The target was a bacterial dihydroneopterin aldolase, an enzyme of folate biosynthesis. The binding site combined β-strands, a short helix and neighbouring loops, and presented both acidic side chains and hydrophobic patches.

Target sequence: MKIFFEGLELETIIGLWDWERKEKRIILCDCIVEFDYQKSDAIEDTINYADLATSFRKIAQDQSYYLLERLLEDLKTFMHENIPQLLAYQIKLTKIDVLEHAKCCGVEDTWSKSNKHSI

Starting minibinder, 93 residues: QRRRLVRRFRRAVRQALRVFNSLSAAQKAEAQPMYKHIKFLARKLGRLLRRLRRARGGSASNRRERRLLIRLIRQQIRTLRAMREQLQEILAQ

Co-folded model of the target and the binder:
């Protein structure tokens, strides 16, 4: 089974400059998660994507980062530790504070249980 | 509402640049990264305002885009104020 959300707004401190350390910035998160769904009507047997989104927002709010990659690693670690029967995910973090000649920039990663670096 | 936000942004830029211009030559050299970022944010406002105009209309997608752009502009005003405060700290040295 796959669950997903797109354009989740995270607020966190990102960057190396002193002025970047004083105010939270908006980071957009897109996430697709695949897990082994047990065919049952029990709520425990499925991932609540509202709870996942809330957890991601809390991680970003409670931490500060120099690099966007470090925020990505914390979100990946959370999924590995808290999603039973996790099979795969695709996650992207986007800065909307654009480069002069680009719409946005960011980091993206995928993971799969059957292959550590691809599916 | 948009007019007020643009006036606040431009005031924040002017206030930060006024403090920068009051610095000594040595202090200006130290504050060059802040000066460059203030100028970058000032140039970026025009692009954000064009995106805001293109997001007119009642569709849910347009309303979401407008809300996000307004939040981004407010975030940049806070950044400009934080840079002004750091420039004032440099000036006081």
């Amino acid at each position: 089974m796959k669950i997903f959300f797109e354009g989740l707004e995270l607020e966190t401190i990102i960057g190396l400059w002193d002025w970047e350390r004083k105010e939270k910035r908006i980071i957009l998160c897109d996430c697709i998660v695949e897990f082994d769904y047990q065919k049952s009507d029990a709520i425990e047997d499925t991932i609540n994507y509202a709870d996942l989104a809330t957890s991601f927002r809390k991680i970003a709010q409670d931490q500060s980062y120099y690099l966007l990659e470090r925020l990505l690693e914390d979100l990946k670690t959370f999924m590995h530790e808290n999603i039973p029967q996790l099979l795969a995910y695709q996650i992207k973090l986007t800065k909307i504070d654009v480069l002069e000649h680009a719409k946005c920039c960011g980091v993206e990663d995928t993971w799969s249980k059957s292959n550590k670096h691809s599916i | 509402q948009r007019r007020r936000l643009v006036r606040r942004f431009r005031r924040a830029v002017r206030q930060a640049l006024r403090v920068f211009n009051s610095l000594s030559a040595a202090q200006k050299a130290e504050a060059q990264p802040m000066y460059k970022h203030i100028k970058f944010l000032a140039r970026k406002l025009g692009r954000l305002l064009r995106r805001l105009r293109r997001a007119r209309g009642g569709s849910a997608s347009n309303r979401r885009e407008r809300r996000l752009l307004i939040r981004l502009i407010r975030q940049q005003i806070r950044t400009l104020r934080a840079m002004r405060e750091q420039l004032q700290e440099i000036l006081a040295q």

The binder's second helix met target Trp17, Trp19, Asp97 and Glu100, while its third ran from the strands to target Trp19. Binding was never measured; all structures and effects came from a structure prediction model.

## Round 1: Pro33 and His37

P33F/H37Y replaced binder Pro33, which rested against target Trp17 and Trp19, and His37, which touched Trp19. Per the model, the pair probably lowered affinity. No reliable pose emerged; the larger rings may have crowded the tryptophans.

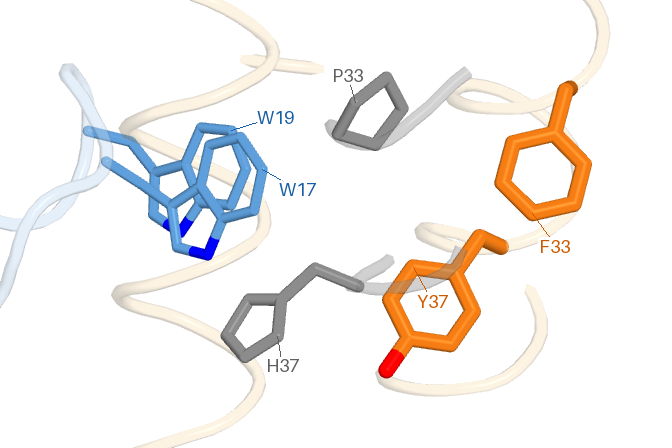
P33F/H37Y overlaid on the baseline pose near target Trp17 and Trp19, with old side chains gray, new ones orange and target residues blue. The close-ups each come from a single predicted structure, whose polar contacts are dashed; a bond that most other predictions lack is treated as absent in the text.

## Round 2: Met34, Lys44 and Met83

M34Y/K44I/M83Y changed two methionines lying against target Trp19 and a lysine paired with target Asp97. The predicted verdict for binding was severe impairment, with no dependable pose. Either the lost charge or rigid rings replacing flexible methionines could have been responsible.

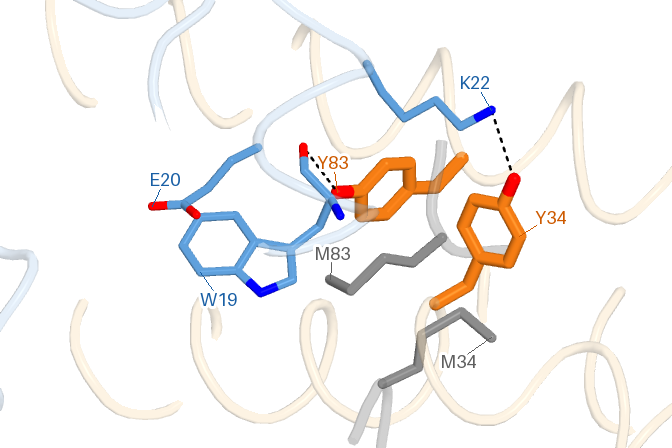
M34Y and M83Y beside target Trp19, Glu20 and Lys22.

## Round 3: Phe40, Arg47 and Gln75

In F40W/R47Y/Q75R, the first two positions had only grazed the target loop around Glu100, whereas Gln75 touched target Arg25 and hydrogen-bonded to the Ile26 backbone. According to the prediction, the binder became much worse at holding the target. Its placement was uncertain, but an arginine beside target Arg25 was plausibly repelled.

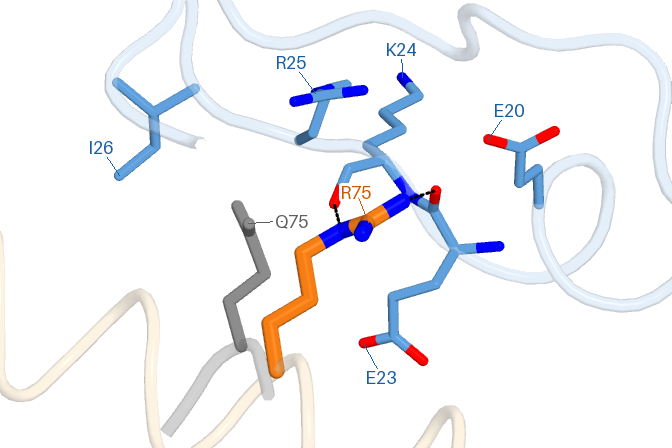
Q75R near target Glu23, Arg25 and Ile26.

## Round 4: Arg64, Arg78 and Ala82

R64N/R78L/A82K altered Arg64, which had no stable partner, Arg78, which salt-bridged target Glu23, and Ala82, which touched target Lys22. In our computational screen, this was predicted to weaken binding. The pose was unresolved, though losing a bridge and placing lysine beside lysine both seemed unfavorable.

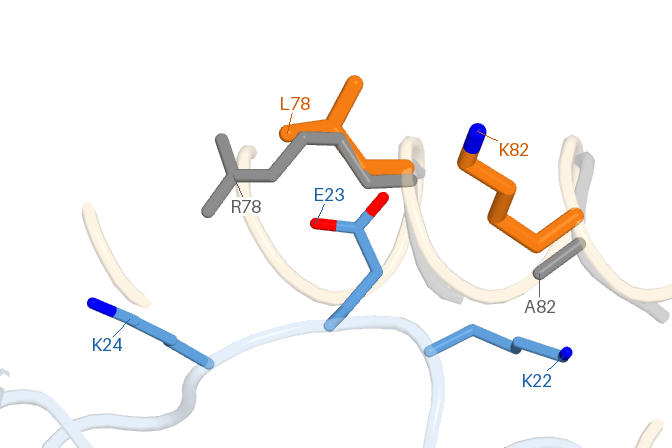
R78L/A82K beside target Lys22, Glu23 and Lys24.

## Round 5: Pro33, Leu72 and Gln76

P33N/L72Y/Q76M replaced the proline by the target tryptophans, a leucine against target Ile96 and a glutamine brushing target Asp97. Under these mutations, modelled binding was far worse, and no trustworthy pose remained. Tyrosine may have been too large for the space beside Ile96.

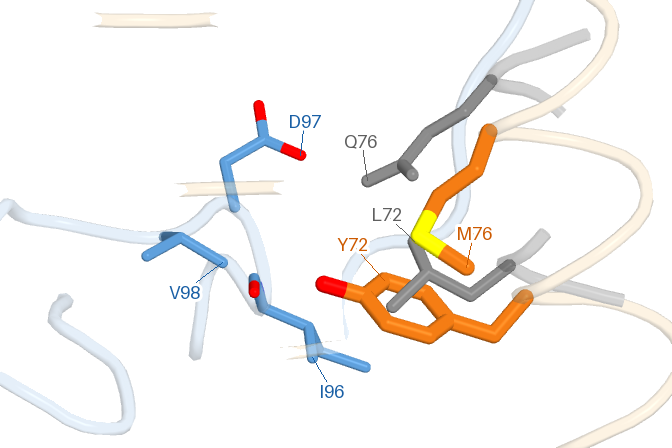
L72Y/Q76M near target Ile96, Asp97 and Val98.

## Round 6: Arg64, Leu68 and Arg71

Besides the unpartnered Arg64, R64M/L68Y/R71H changed Leu68, nestled against target Ile26, Leu28 and Ile96, and Arg71, which bridged target Glu9 and Glu11. The model suggested a sharp fall in affinity and could not place the binder reliably. Histidine, short and mostly neutral, was unlikely to sustain those bridges.

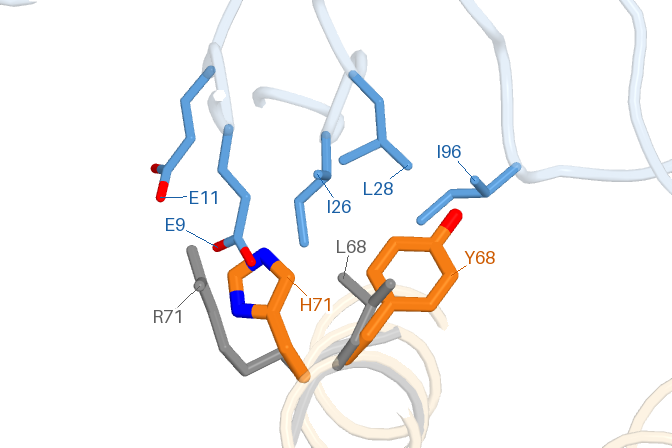
L68Y/R71H overlaid on the baseline pose near target Glu9, Glu11, Ile26, Leu28 and Ile96.

## Round 7: Arg43, Arg64 and Arg78

R43D/R64K/R78Y altered Arg64 along with the arginines paired with target Glu100 and Glu23. The computed verdict was impaired binding. No firm pose was obtained, but both salt bridges were forfeited, and Asp43 probably repelled Glu100.

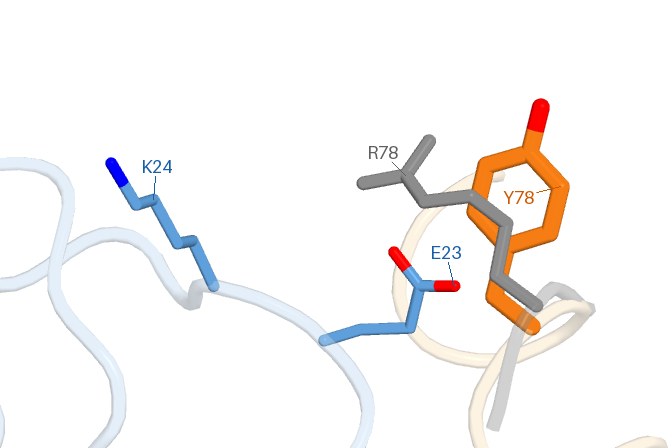
R78Y beside target Glu23 and Lys24.

## Round 8: Arg47, Arg78 and Met83

R47H/R78K/M83G replaced residues that grazed target Glu100, bridged Glu23 and touched Trp19, respectively. The variant was predicted to hold the target less well, in an uncertain pose. Glycine offered Trp19 no side chain and may have loosened the helix.

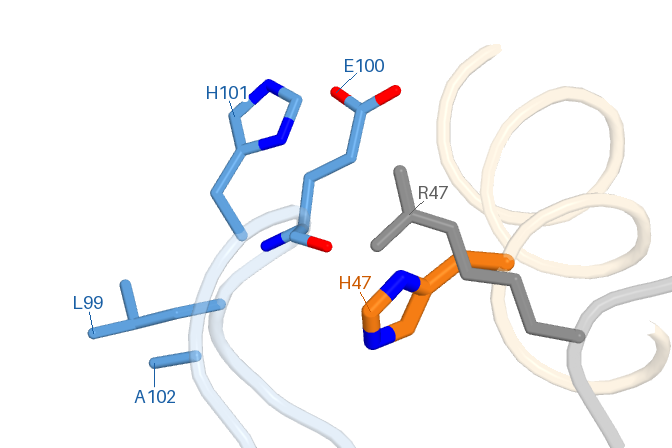
R47H near target Leu99, Glu100 and His101.

## Round 9: Leu68 and Gln86

L68F/Q86R changed the leucine on the hydrophobic strand patch and Gln86, which touched target Asp18, Trp19 and Lys22 and hydrogen-bonded to the Asp18 backbone. Our screen predicted essentially unchanged binding, so the baseline was retained. Phe68 touched target Glu9 and Ile96, Arg86 salt-bridged Asp18, and binder His37 lost Trp19. The new bridge may have offset the lost packing.

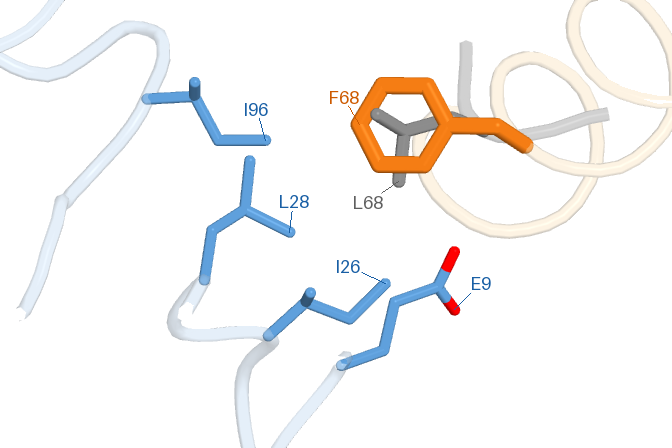
L68F among target Glu9, Ile26, Leu28 and Ile96.

## Round 10: Arg47, Leu68 and Met83

R47H/L68Y/M83L revisited positions facing target Glu100, the strand patch and Trp19. Under this combination, predicted binding was much worse, with no credible pose. Both L68Y variants had fared far worse than the L68F variant, hinting that the hydroxyl suited the patch poorly.

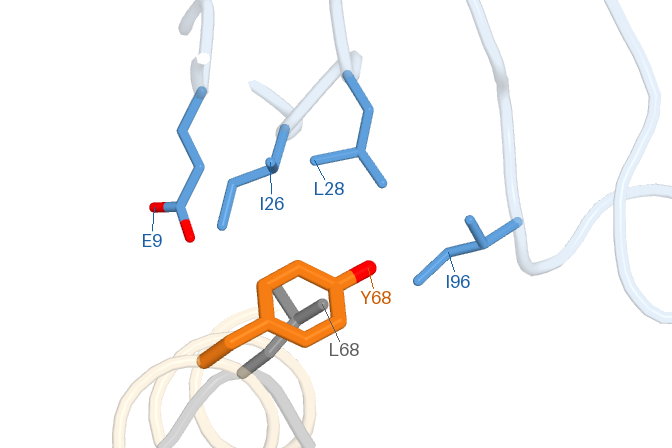
L68Y among target Glu9, Ile26, Leu28 and Ile96.

## Round 11: Pro33 and Arg67

P33W/R67N replaced the proline against target Trp17 and Trp19 and an arginine bridging target Glu9. Per the model, affinity probably declined, and the pose was doubtful. Every variant lacking Pro33 had lost ground, suggesting that its compact ring suited the tryptophans, although it was never changed alone.

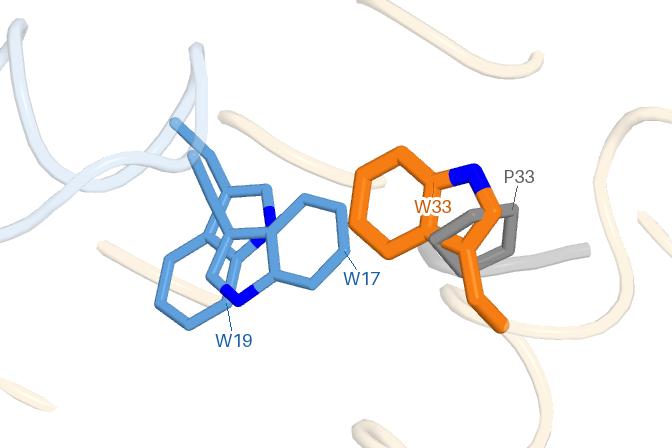
P33W beside target Trp17 and Trp19.

## Round 12: Lys44, Arg47 and Gln86

K44R/R47D/Q86S changed the lysine bridging target Asp97, the arginine skimming Glu100 and the glutamine by Asp18, Trp19 and Lys22. The predicted verdict for binding was improvement, and this became the baseline. Arg44 kept the Asp97 bridge, Asp47 had no steady partner, and Ser86 hydrogen-bonded to target Lys22. Elsewhere, binder Glu89 bridged Lys22, and Gln75 gained packing on target Ile26 as Leu68 lost it. The polar contacts with Lys22 may have helped, but no mutation could be credited individually.

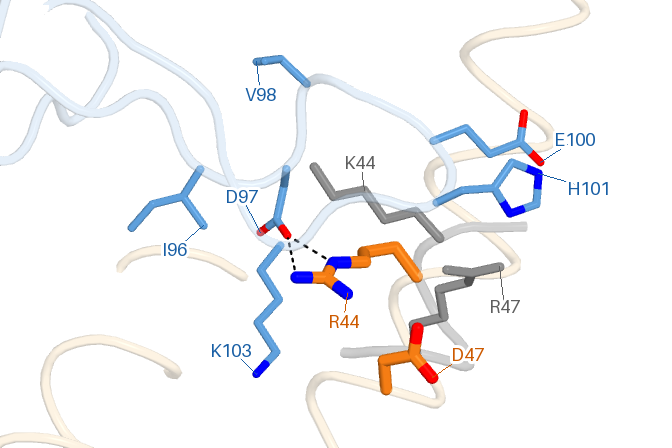
K44R/R47D near target Asp97, Glu100 and Lys103.

## Round 13: Arg43, Leu72 and Ser86

R43K/L72Y/S86Y altered the partners of target Glu100, Ile96 and Lys22. According to the prediction, the binder held the target far less well, without a settled pose. This second large loss involving L72Y was consistent with crowding at Ile96.

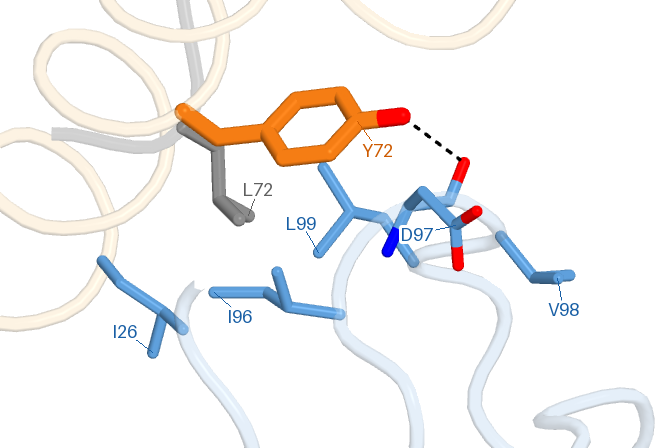
L72Y near target Ile26, Ile96 and Asp97.

## Round 14: Asp47 and Ser86

D47R/S86M restored arginine in place of the unpartnered aspartate and replaced the serine bonded to target Lys22. In our screen, the pair was predicted to strengthen binding, and it was carried forward. Arg47 salt-bridged target Asp97, Met86 lay against Asp18, Trp19 and Lys22, and binder Pro33 gained contact with Trp19. Charge complementarity and broader packing apparently outweighed the loss of the Glu89 bridge, Gln75's packing on Ile26 and a hydrogen bond from binder Gln76 to Asp97.

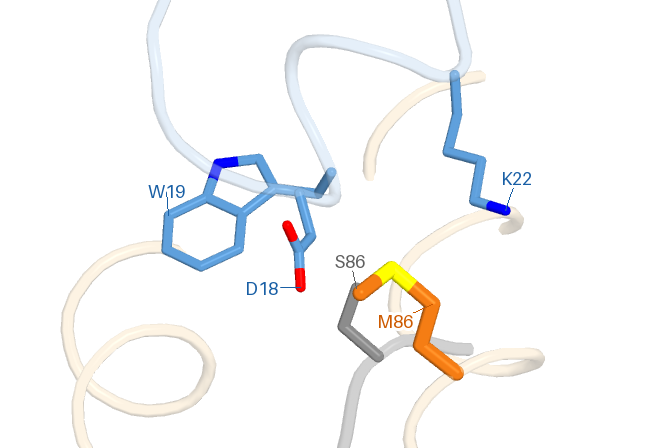
S86M beside target Asp18, Trp19 and Lys22.

## Round 15: His37 and Phe40

H37Q/F40L changed the histidine on target Trp19 and Phe40, which by then rested on target Val98, Leu99 and Glu100. Under these mutations, modelled binding was worse. Gln37 still touched Trp19, but Leu40 reached only Glu100, so reduced hydrophobic contact was the likelier cause.

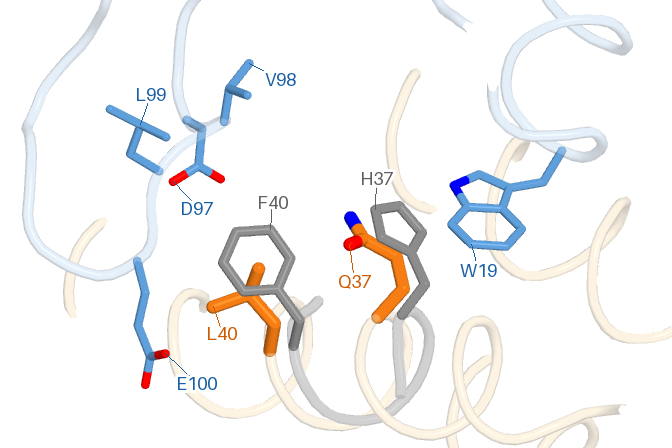
H37Q/F40L near target Trp19, Val98, Leu99 and Glu100.

## Round 16: His37, Gln76 and Ala82

H37Q/Q76R/A82I changed the same histidine, a glutamine now lacking a steady partner, and the alanine against target Lys22. The model indicated a probable gain in affinity, and the mutations were kept. Gln37 retained Trp19, Arg76 engaged both the carboxylate and backbone of target Asp97, and Ile82 touched Lys22 and Glu23. Binder Thr79 gained hydrogen bonds to Glu23, while Arg78 lost its packing there but kept its bridge. The added charge pairing and bulk probably contributed, though neither was isolated.

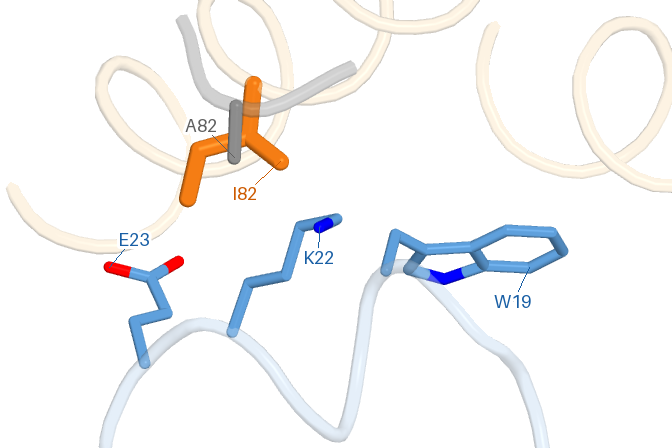
A82I beside target Trp19, Lys22 and Glu23.

## The resulting design

The best design differed from the start by H37Q/K44R/Q76R/A82I/Q86M. It was predicted to bind far better, with a confidently modelled interface.

Final sequence: QRRRLVRRFRRAVRQALRVFNSLSAAQKAEAQPMYKQIKFLARRLGRLLRRLRRARGGSASNRRERRLLIRLIRQRIRTLRIMREMLQEILAQ

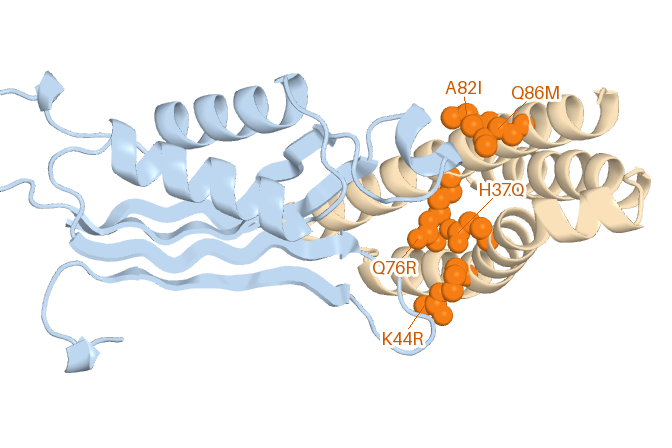
The final complex, with the target pale blue, the binder pale orange and side chains differing from the start as orange spheres.

The predictions favored binder arginines facing the target's acids: Arg43 at Glu100, Arg44 and Arg76 at Asp97, Arg71 at Glu9 and Glu11, and Arg78 at Glu23. They also favored binder Pro33, Met34, Gln37, Met83 and Met86 around target Trp19, leucines at 68 and 72 on the hydrophobic strand patch, Phe40 against the Val98 loop, Ile82 against Lys22 and Glu23, and Gln75 bonded to the Ile26 backbone.

Although mutations were only tested in combination, the predictions argued against tyrosine at binder positions 68 and 72, new aromatic rings around target Trp19, a smaller residue at 40, and removal of positive charge facing the acids. Positive charge beside target Lys22 or Arg25 also appeared best avoided.